# Side-chain changes in a minibinder against a bacterial putative zinc protease domain

The target is a bacterial putative ATP-dependent zinc protease domain-containing protein.

Target sequence: MASQLNELKIIGRLERVHFPEWNLTNINAKVDTGAYTSSLHCHHIQPFDRDGERYVKFNLLDPSHDTYIDDKFELPICRTKTVKSSNGSTEERYVVETRVELFGETIKAKFSLTDRSEMRYPVLLGRKLLNGRFLVDVSQKYISQEIEEKKI

Starting binder sequence: SNEEEEDEEENERELQRLMQQYQQLQQQMNQFIDQMDQQEDELGLDPTEEQKEEFQRLFDESQVVMREILARLQ

Here is the predicted structure of the unmutated complex.
Amino acid sequence: MASQLNELKIIGRLERVHFPEWNLTNINAKVDTGAYTSSLHCHHIQPFDRDGERYVKFNLLDPSHDTYIDDKFELPICRTKTVKSSNGSTEERYVVETRVELFGETIKAKFSLTDRSEMRYPVLLGRKLLNGRFLVDVSQKYISQEIEEKKI
Amino acid sequence: SNEEEEDEEENERELQRLMQQYQQLQQQMNQFIDQMDQQEDELGLDPTEEQKEEFQRLFDESQVVMREILARLQ
């Protein structure tokens, strides 16, 4: 009974995640149980073609580090979706897939790219990523770092 | 004592029930994810608002069940 739960972890409302394919560590992430799909706060989002496939390039915005403005990332586009903003206009958003590391687990997950200013964290973690992996405790934050520090 | 043994047995039965409930919820949610993934991959269609709302309900219920499970493991 308890062994089935050993792999489920408690996650706080805020955590820091790693993107091993981008060699990025300690990126701020907010848990957003009101969203199905996870999101990345980006800017300079531009689609382009490479070898007959569609790609997107972008900069990952980290409000705490100005240097992320100059780092560009390029990924295949999994799909494009059209979203309606609160002012009635429509915009296209690109969905990409990459590995994110959290609580010692590497998760291959899809992220919607957005440059909306109301997204104050570079990463939002949605229900699809959270399901089957985490119990959310909004009273806590940065639990994953406490566990990493104990291993030292 | 017999009273402690009976309480432990009742707690184990209820824990087993909650685990079965959690597993059933996970099976439903995984089927839902597979359906939405197939819809996105084959048709290029986003999950509908109704699909996202139903998944939200299942997710919230699974969180409640898991919290009850953890409370009984103390």

All structures and binding effects described here were computed, and only experiments could confirm them.

## 1. F55M

Phe55, in the binder's second helix, lay against the target's Tyr36, Arg127 and Asn131. In comparison to the baseline, at this point the starting design, the binder carrying F55M showed a predicted loss of affinity. Methionine reached only Tyr36, and the binder's Lys52 lost its own contact with that tyrosine. A flexible chain probably could not cover the patch as the broad ring had. The change was not kept.

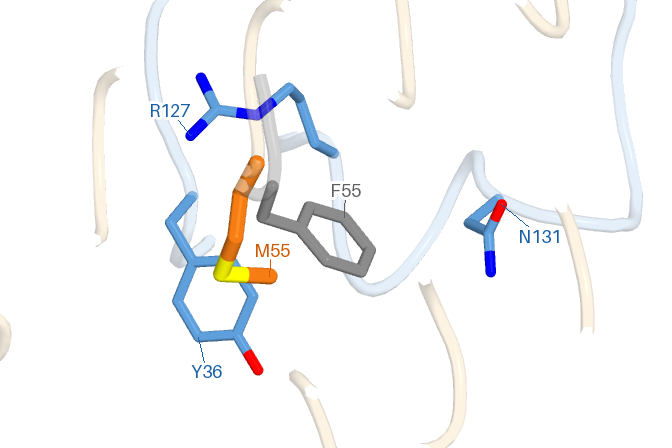
F55M beside the target's Tyr36, Arg127 and Asn131, with the old side chain in gray, the new one in orange and target residues in blue. Each close-up shows one of several predicted models, with close polar atoms joined by dashes; the discussion ignores those that don't recur across predictions.

## 2. F55A

The same ring, spanning the target's Tyr36, Arg127 and Asn131, was cut back to a methyl group. Against the target, the F55A form was predicted to perform far worse than the baseline. Alanine touched only Tyr36, and the binder's Lys52 again lost that contact. A new hydrogen bond from the binder's Asp46 to the backbone of target Thr82 apparently could not make up for the missing surface. Phe55 stayed.

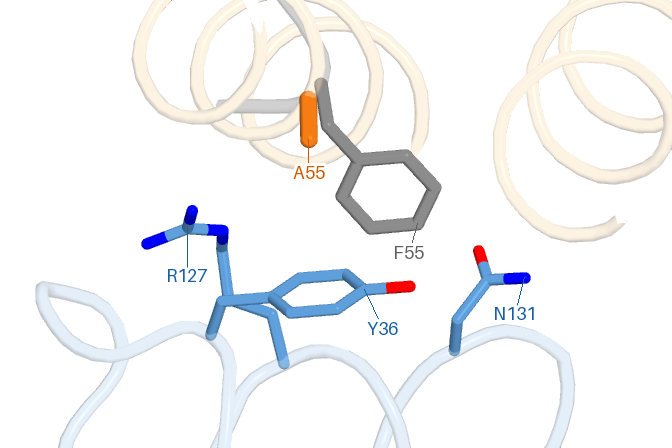
F55A with the target's Tyr36, Arg127 and Asn131.

## 3. F59T

One helical turn along, the binder's Phe59 nestled among the target's Thr33, Arg127, Leu130 and Asn131. With F59T, computed binding suffered severely, and the mutant was set aside. No reliable bound arrangement emerged. Threonine is small, polar and poorly suited to helices, so it may have left this site unfilled.

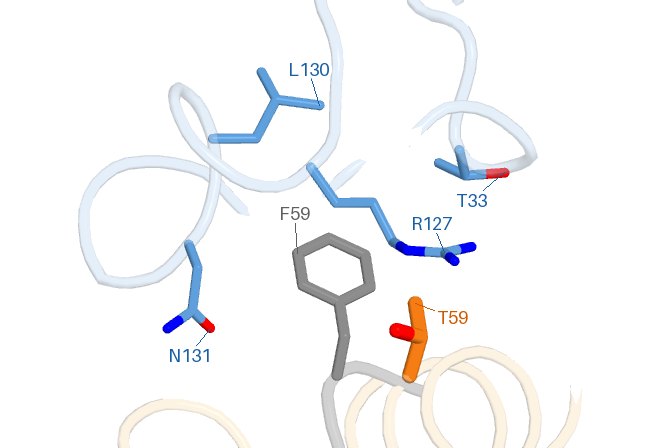
F59T among the target's Thr33, Arg127, Leu130 and Asn131.

## 4. F59W

F59W placed a larger aromatic group at the site formed by the target's Thr33, Arg127, Leu130 and Asn131. The prediction was a much worse binder. Tryptophan lost Asn131 and reached the target's Val136 instead, keeping the other contacts. Taken with the threonine result, this suggested a site closely matched to phenylalanine in size and shape. Phe59 was retained.

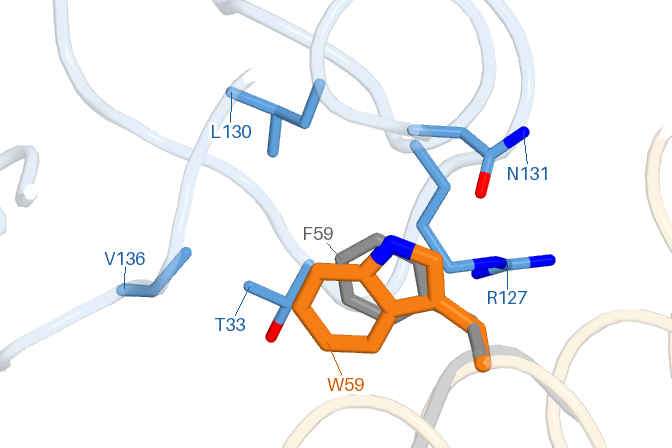
F59W with the target's Thr33, Arg127, Leu130, Asn131 and Val136.

## 5. E40I

Glu40, in the binder's first helix, rested against Arg79 on a target strand and formed a salt bridge with it. The E40I form was predicted to grip the target far less tightly and was dropped. Its position on the target was uncertain. Isoleucine offers hydrocarbon surface but no charge, so the loss of an acidic partner for the arginine was a plausible cause.

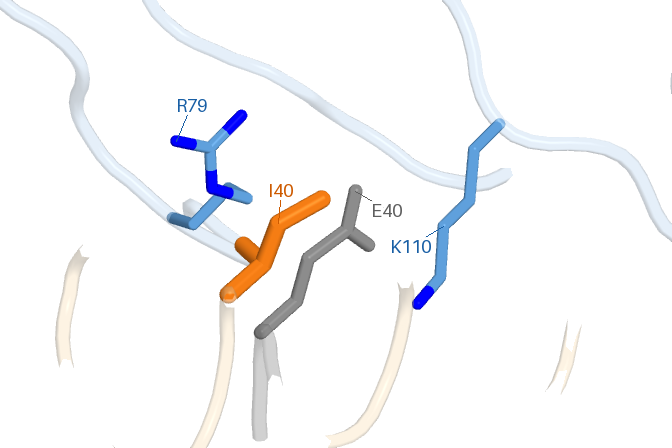
E40I near the target's Arg79 and Lys110.

## 6. R67L

Arg67, in the binder's second helix, made a hydrogen bond to the backbone of target Val136. The sequence containing R67L bound far more loosely in the prediction, with no dependable placement on the target. Backbone groups on an exposed strand need polar partners, and leucine's side chain presumably left this one unsatisfied. Arg67 stayed.

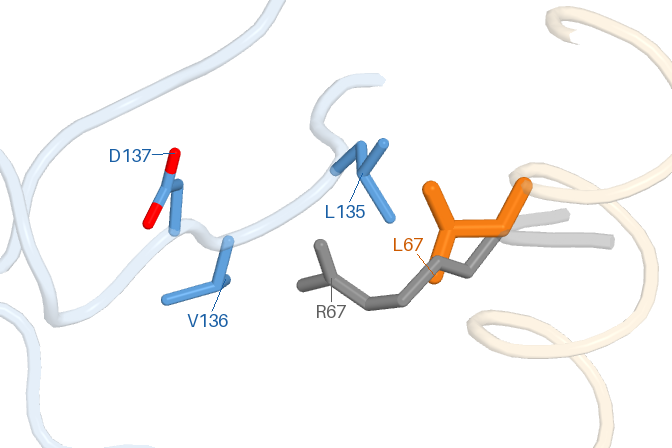
R67L alongside the target's Leu135, Val136 and Asp137.

## 7. Y22I

Tyr22, in the binder's first helix, only grazed the target's Leu8 and Gly132. Compared with the baseline, the binder carrying Y22I showed essentially no change in predicted affinity. Isoleucine made no lasting target contact. Elsewhere, the binder's Ile33 met target Asn131, and the backbone of binder Gly44 formed a hydrogen bond to target Arg79. The ring seemed to contribute little, but the change offered no advantage and was not adopted.

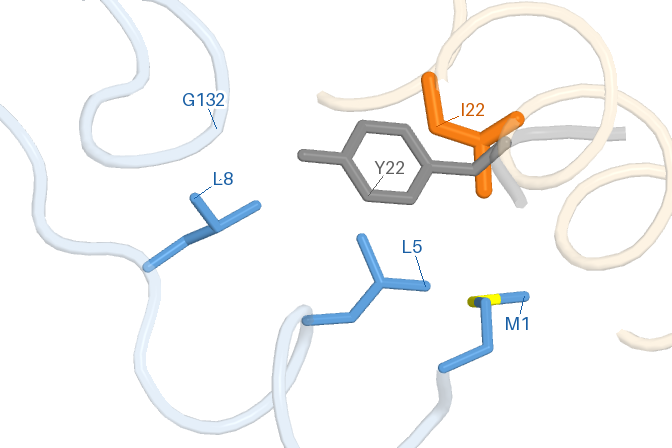
Y22I near the target's Met1, Leu5, Leu8 and Gly132.

## 8. D41Q

Asp41, also in the binder's first helix, formed a salt bridge with the target's Lys110. The D41Q form was computed to perform on a par with the baseline, which remained in place. Neutral glutamine found no regular partner on the target. Salt bridges exposed to water often contribute little net energy, which may have been the case here.

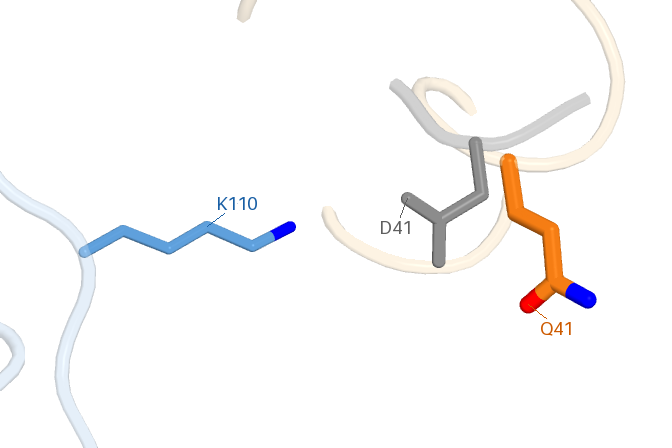
D41Q and the target's Lys110.

## 9. M19V

The binder's Met19, in the first helix, touched Met1 and Leu5 at the target's amino terminus. With M19V, predicted binding was essentially unaffected. Valine preserved both contacts, while the binder's Met66 picked up target Phe134. A shorter nonpolar side chain appeared sufficient, but the baseline kept its methionine.

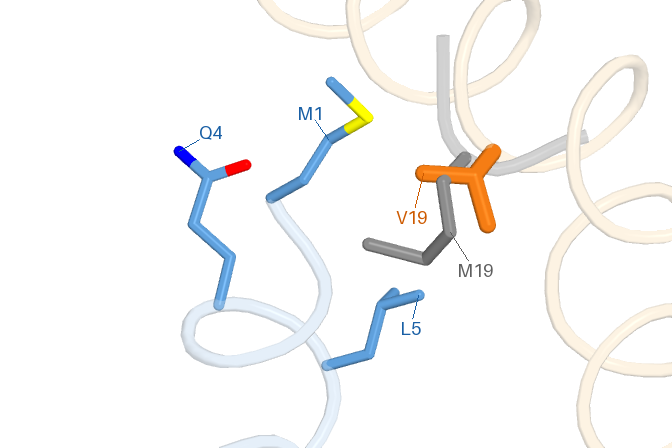
M19V beside the target's Met1, Gln4 and Leu5.

## 10. D46Y

Asp46, in the loop between the binder's helices, formed a salt bridge with target Arg79 and lay against target Lys81. D46Y gave a far worse binder in the calculation and was discarded. The mutant had no well-defined docking position. Tyrosine removed a negative charge beside these basic residues and added bulk to the loop, and either effect could have been responsible.

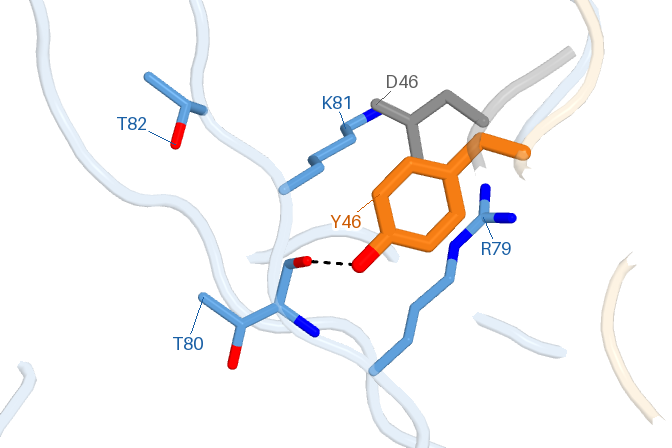
D46Y next to the target's Arg79, Thr80, Lys81 and Thr82.

## 11. M66G

Met66, in the binder's second helix, pressed against the target's Leu8 and Leu135. The M66G form was predicted to grip the target more tightly and became the new baseline. Glycine merely brushed Leu135, but the binder's Leu70 now met target Ile10, and the backbone of binder Gly44 bonded to target Arg79. Glycine usually destabilizes a helix, so the benefit may have come from removing bulk that had kept the helix from settling against the target.

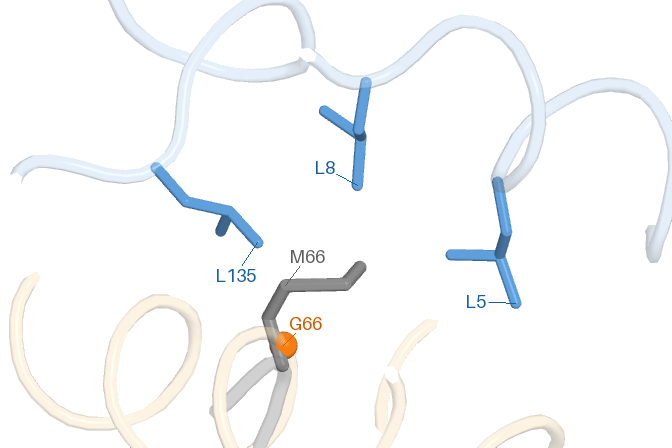
M66G with the target's Leu5, Leu8 and Leu135.

## 12. M19I

In the baseline, now carrying M66G, the binder's Met19 still touched the target's Met1 and Leu5. The sequence containing M19I bound with about the same predicted tightness and was not carried forward. Isoleucine held on to Leu5 alone. As with valine, the result suggested that this position tolerated nonpolar side chains of different shapes.

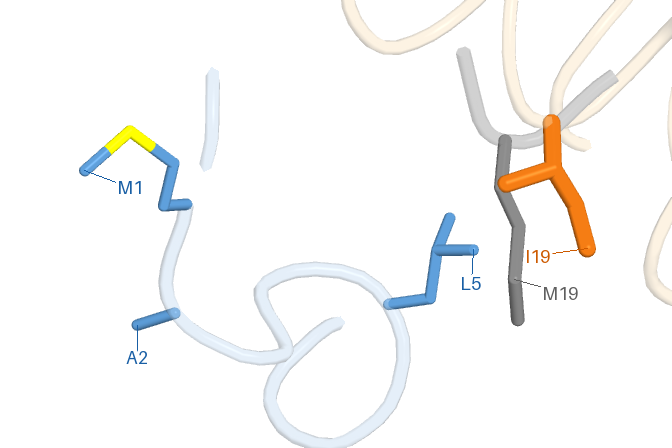
M19I near the target's Met1, Ala2 and Leu5.

## 13. K52E

Lys52, early in the binder's second helix, leaned on target Tyr36 and used its backbone to hydrogen-bond with target Arg127. Relative to the baseline, the binder carrying K52E showed no real change in computed affinity. Glutamate lost the Tyr36 contact but kept the backbone bond, which may explain why reversing the charge mattered so little. At target Arg79, a salt bridge from binder Glu40 returned as the bond from binder Gly44 disappeared. Lys52 was retained.

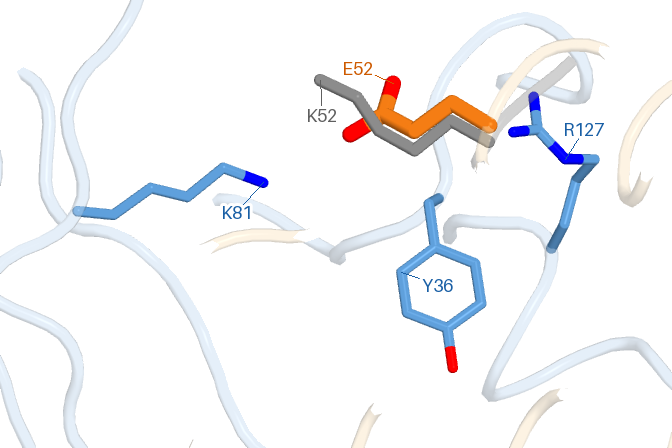
K52E with the target's Tyr36, Lys81 and Arg127.

## 14. E40R

In this baseline, the binder's Glu40 lay against target Arg79 without a steady salt bridge. The E40R form was predicted to perform far worse and could not be placed reliably on the target. A positive charge near the target's Arg79 and Lys110 was probably repelled. Together with E40I, this pointed to a preference for an acid even when no fixed ion pair formed. Glu40 stayed.

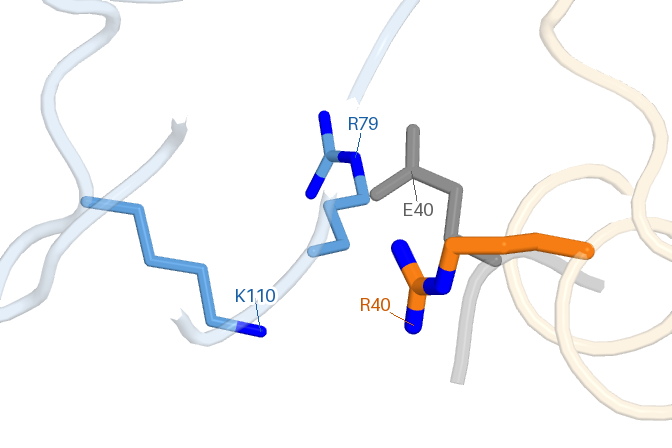
E40R near the target's Arg79 and Lys110.

## 15. Q63M

Gln63, in the binder's second helix, hydrogen-bonded to the backbone of the target's Phe134 and Val136 while resting on Leu135 between them. With Q63M, modelled binding suffered greatly, and the change was rejected. Methionine kept the Leu135 contact but lost the hydrogen bonds, and the binder's Gln23 parted from target Met1. Since the old and new side chains were similar in size, the amide, which both donates and accepts hydrogen bonds, was probably what mattered.

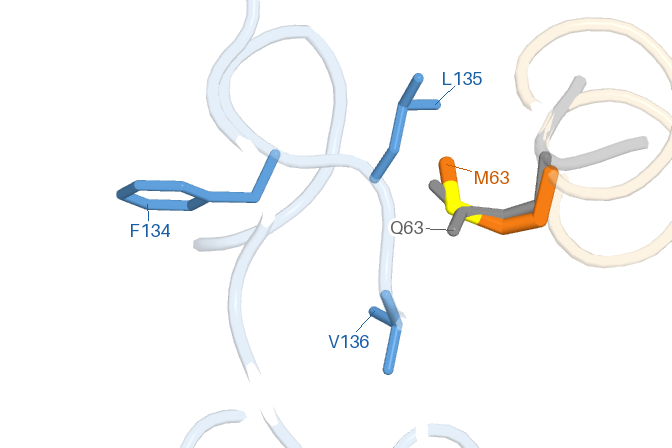
Q63M along the target's Phe134, Leu135 and Val136.

## 16. F55L

The binder's Phe55, still in contact with the target's Tyr36, Arg127 and Asn131, was replaced by a branched aliphatic residue. For F55L, the prediction was a much weaker binder, and no trustworthy complex was obtained. Methionine, alanine and leucine had all fallen short, suggesting that hydrophobicity alone was not enough. A flat aromatic face can pack against both tyrosine and arginine, and the baseline kept it.

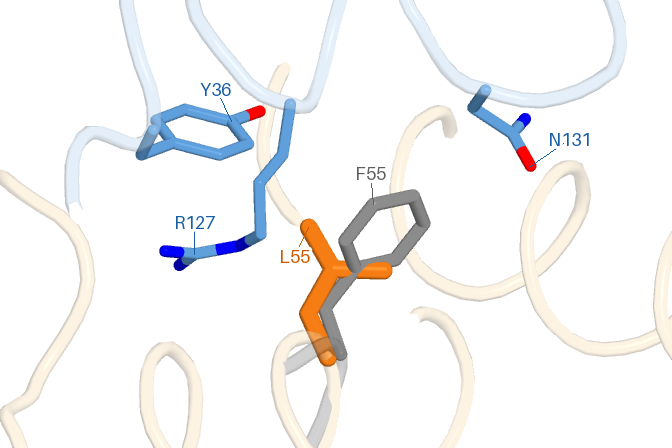
F55L beside the target's Tyr36, Arg127 and Asn131.

## 17. P47L

Pro47, in the binder's loop, had touched target Tyr36 in the starting design but had no persistent target contact in this baseline. The P47L form was predicted to grip more tightly and became the baseline, retaining M66G. Leucine reached Tyr36, and at target Arg79 the salt bridge from binder Glu40 replaced the backbone bond from binder Gly44. That exchange had also accompanied K52E without benefit, so the gain more likely came from leucine's packing or a less constrained loop.

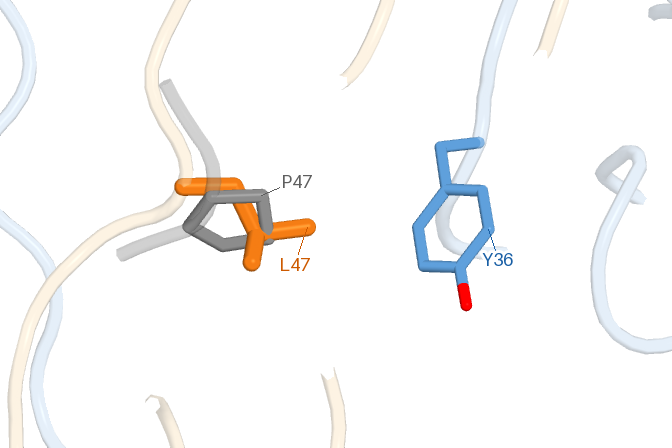
P47L and the target's Tyr36.

## 18. Q56W

Gln56, in the binder's second helix, hydrogen-bonded to the backbone of target Thr33 and to target Arg127, against which it also lay. The sequence containing Q56W was computed to bind more loosely and was not kept. Tryptophan maintained the packing on Arg127 but made neither hydrogen bond. Its larger surface apparently could not replace the well-placed amide.

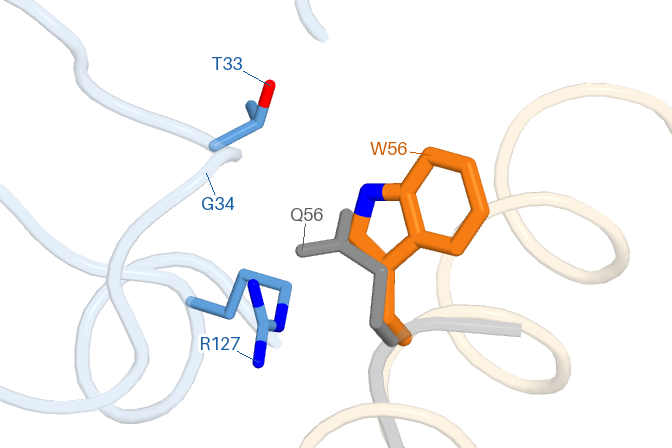
Q56W with the target's Thr33, Gly34 and Arg127.

## What the predictions favor

The best design was P47L/M66G, which was predicted with a confident interface and ranked far above the starting binder.

Final binder sequence: SNEEEEDEEENERELQRLMQQYQQLQQQMNQFIDQMDQQEDELGLDLTEEQKEEFQRLFDESQVVGREILARLQ

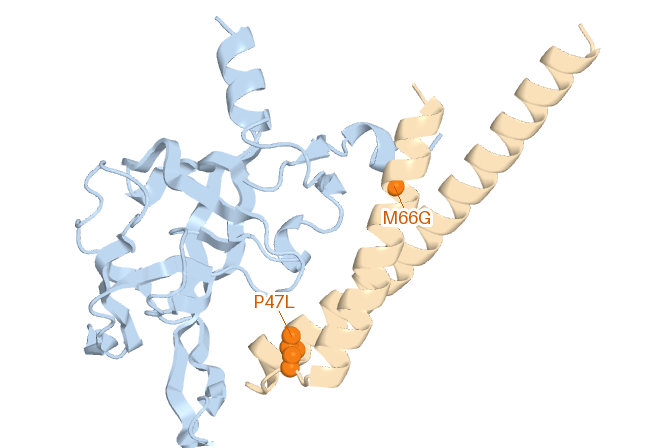
The whole final complex, with the target in pale blue, the binder in pale orange and the changed positions, P47L/M66G, as orange spheres.

The binder's second helix carried much of the modelled interface. The predictions favored phenylalanine at binder positions 55 and 59, covering the target surface around Tyr36, Arg127, Leu130 and Asn131. Aliphatic replacements at 55 were unfavorable, as were a smaller or larger residue at 59. Around these rings, the target's backbone called for polar partners: the binder's Gln56 for Thr33, Gln63 for Phe134 and Val136, and Arg67 for Val136. Hydrophobic substitutes at these positions all lowered predicted binding.

Near the target's Arg79, the predictions favored acids at binder positions 40 and 46 over the nonpolar, aromatic or basic replacements tried. They also favored leucine at binder position 47, within reach of target Tyr36, and glycine over methionine at 66, with binder Leu70 lying on target Ile10 and Leu135. Binder positions 19, 22, 41 and 52 tolerated the changes tested, making them the likeliest places to vary the sequence while preserving the rings, backbone hydrogen bonds and acids facing Arg79.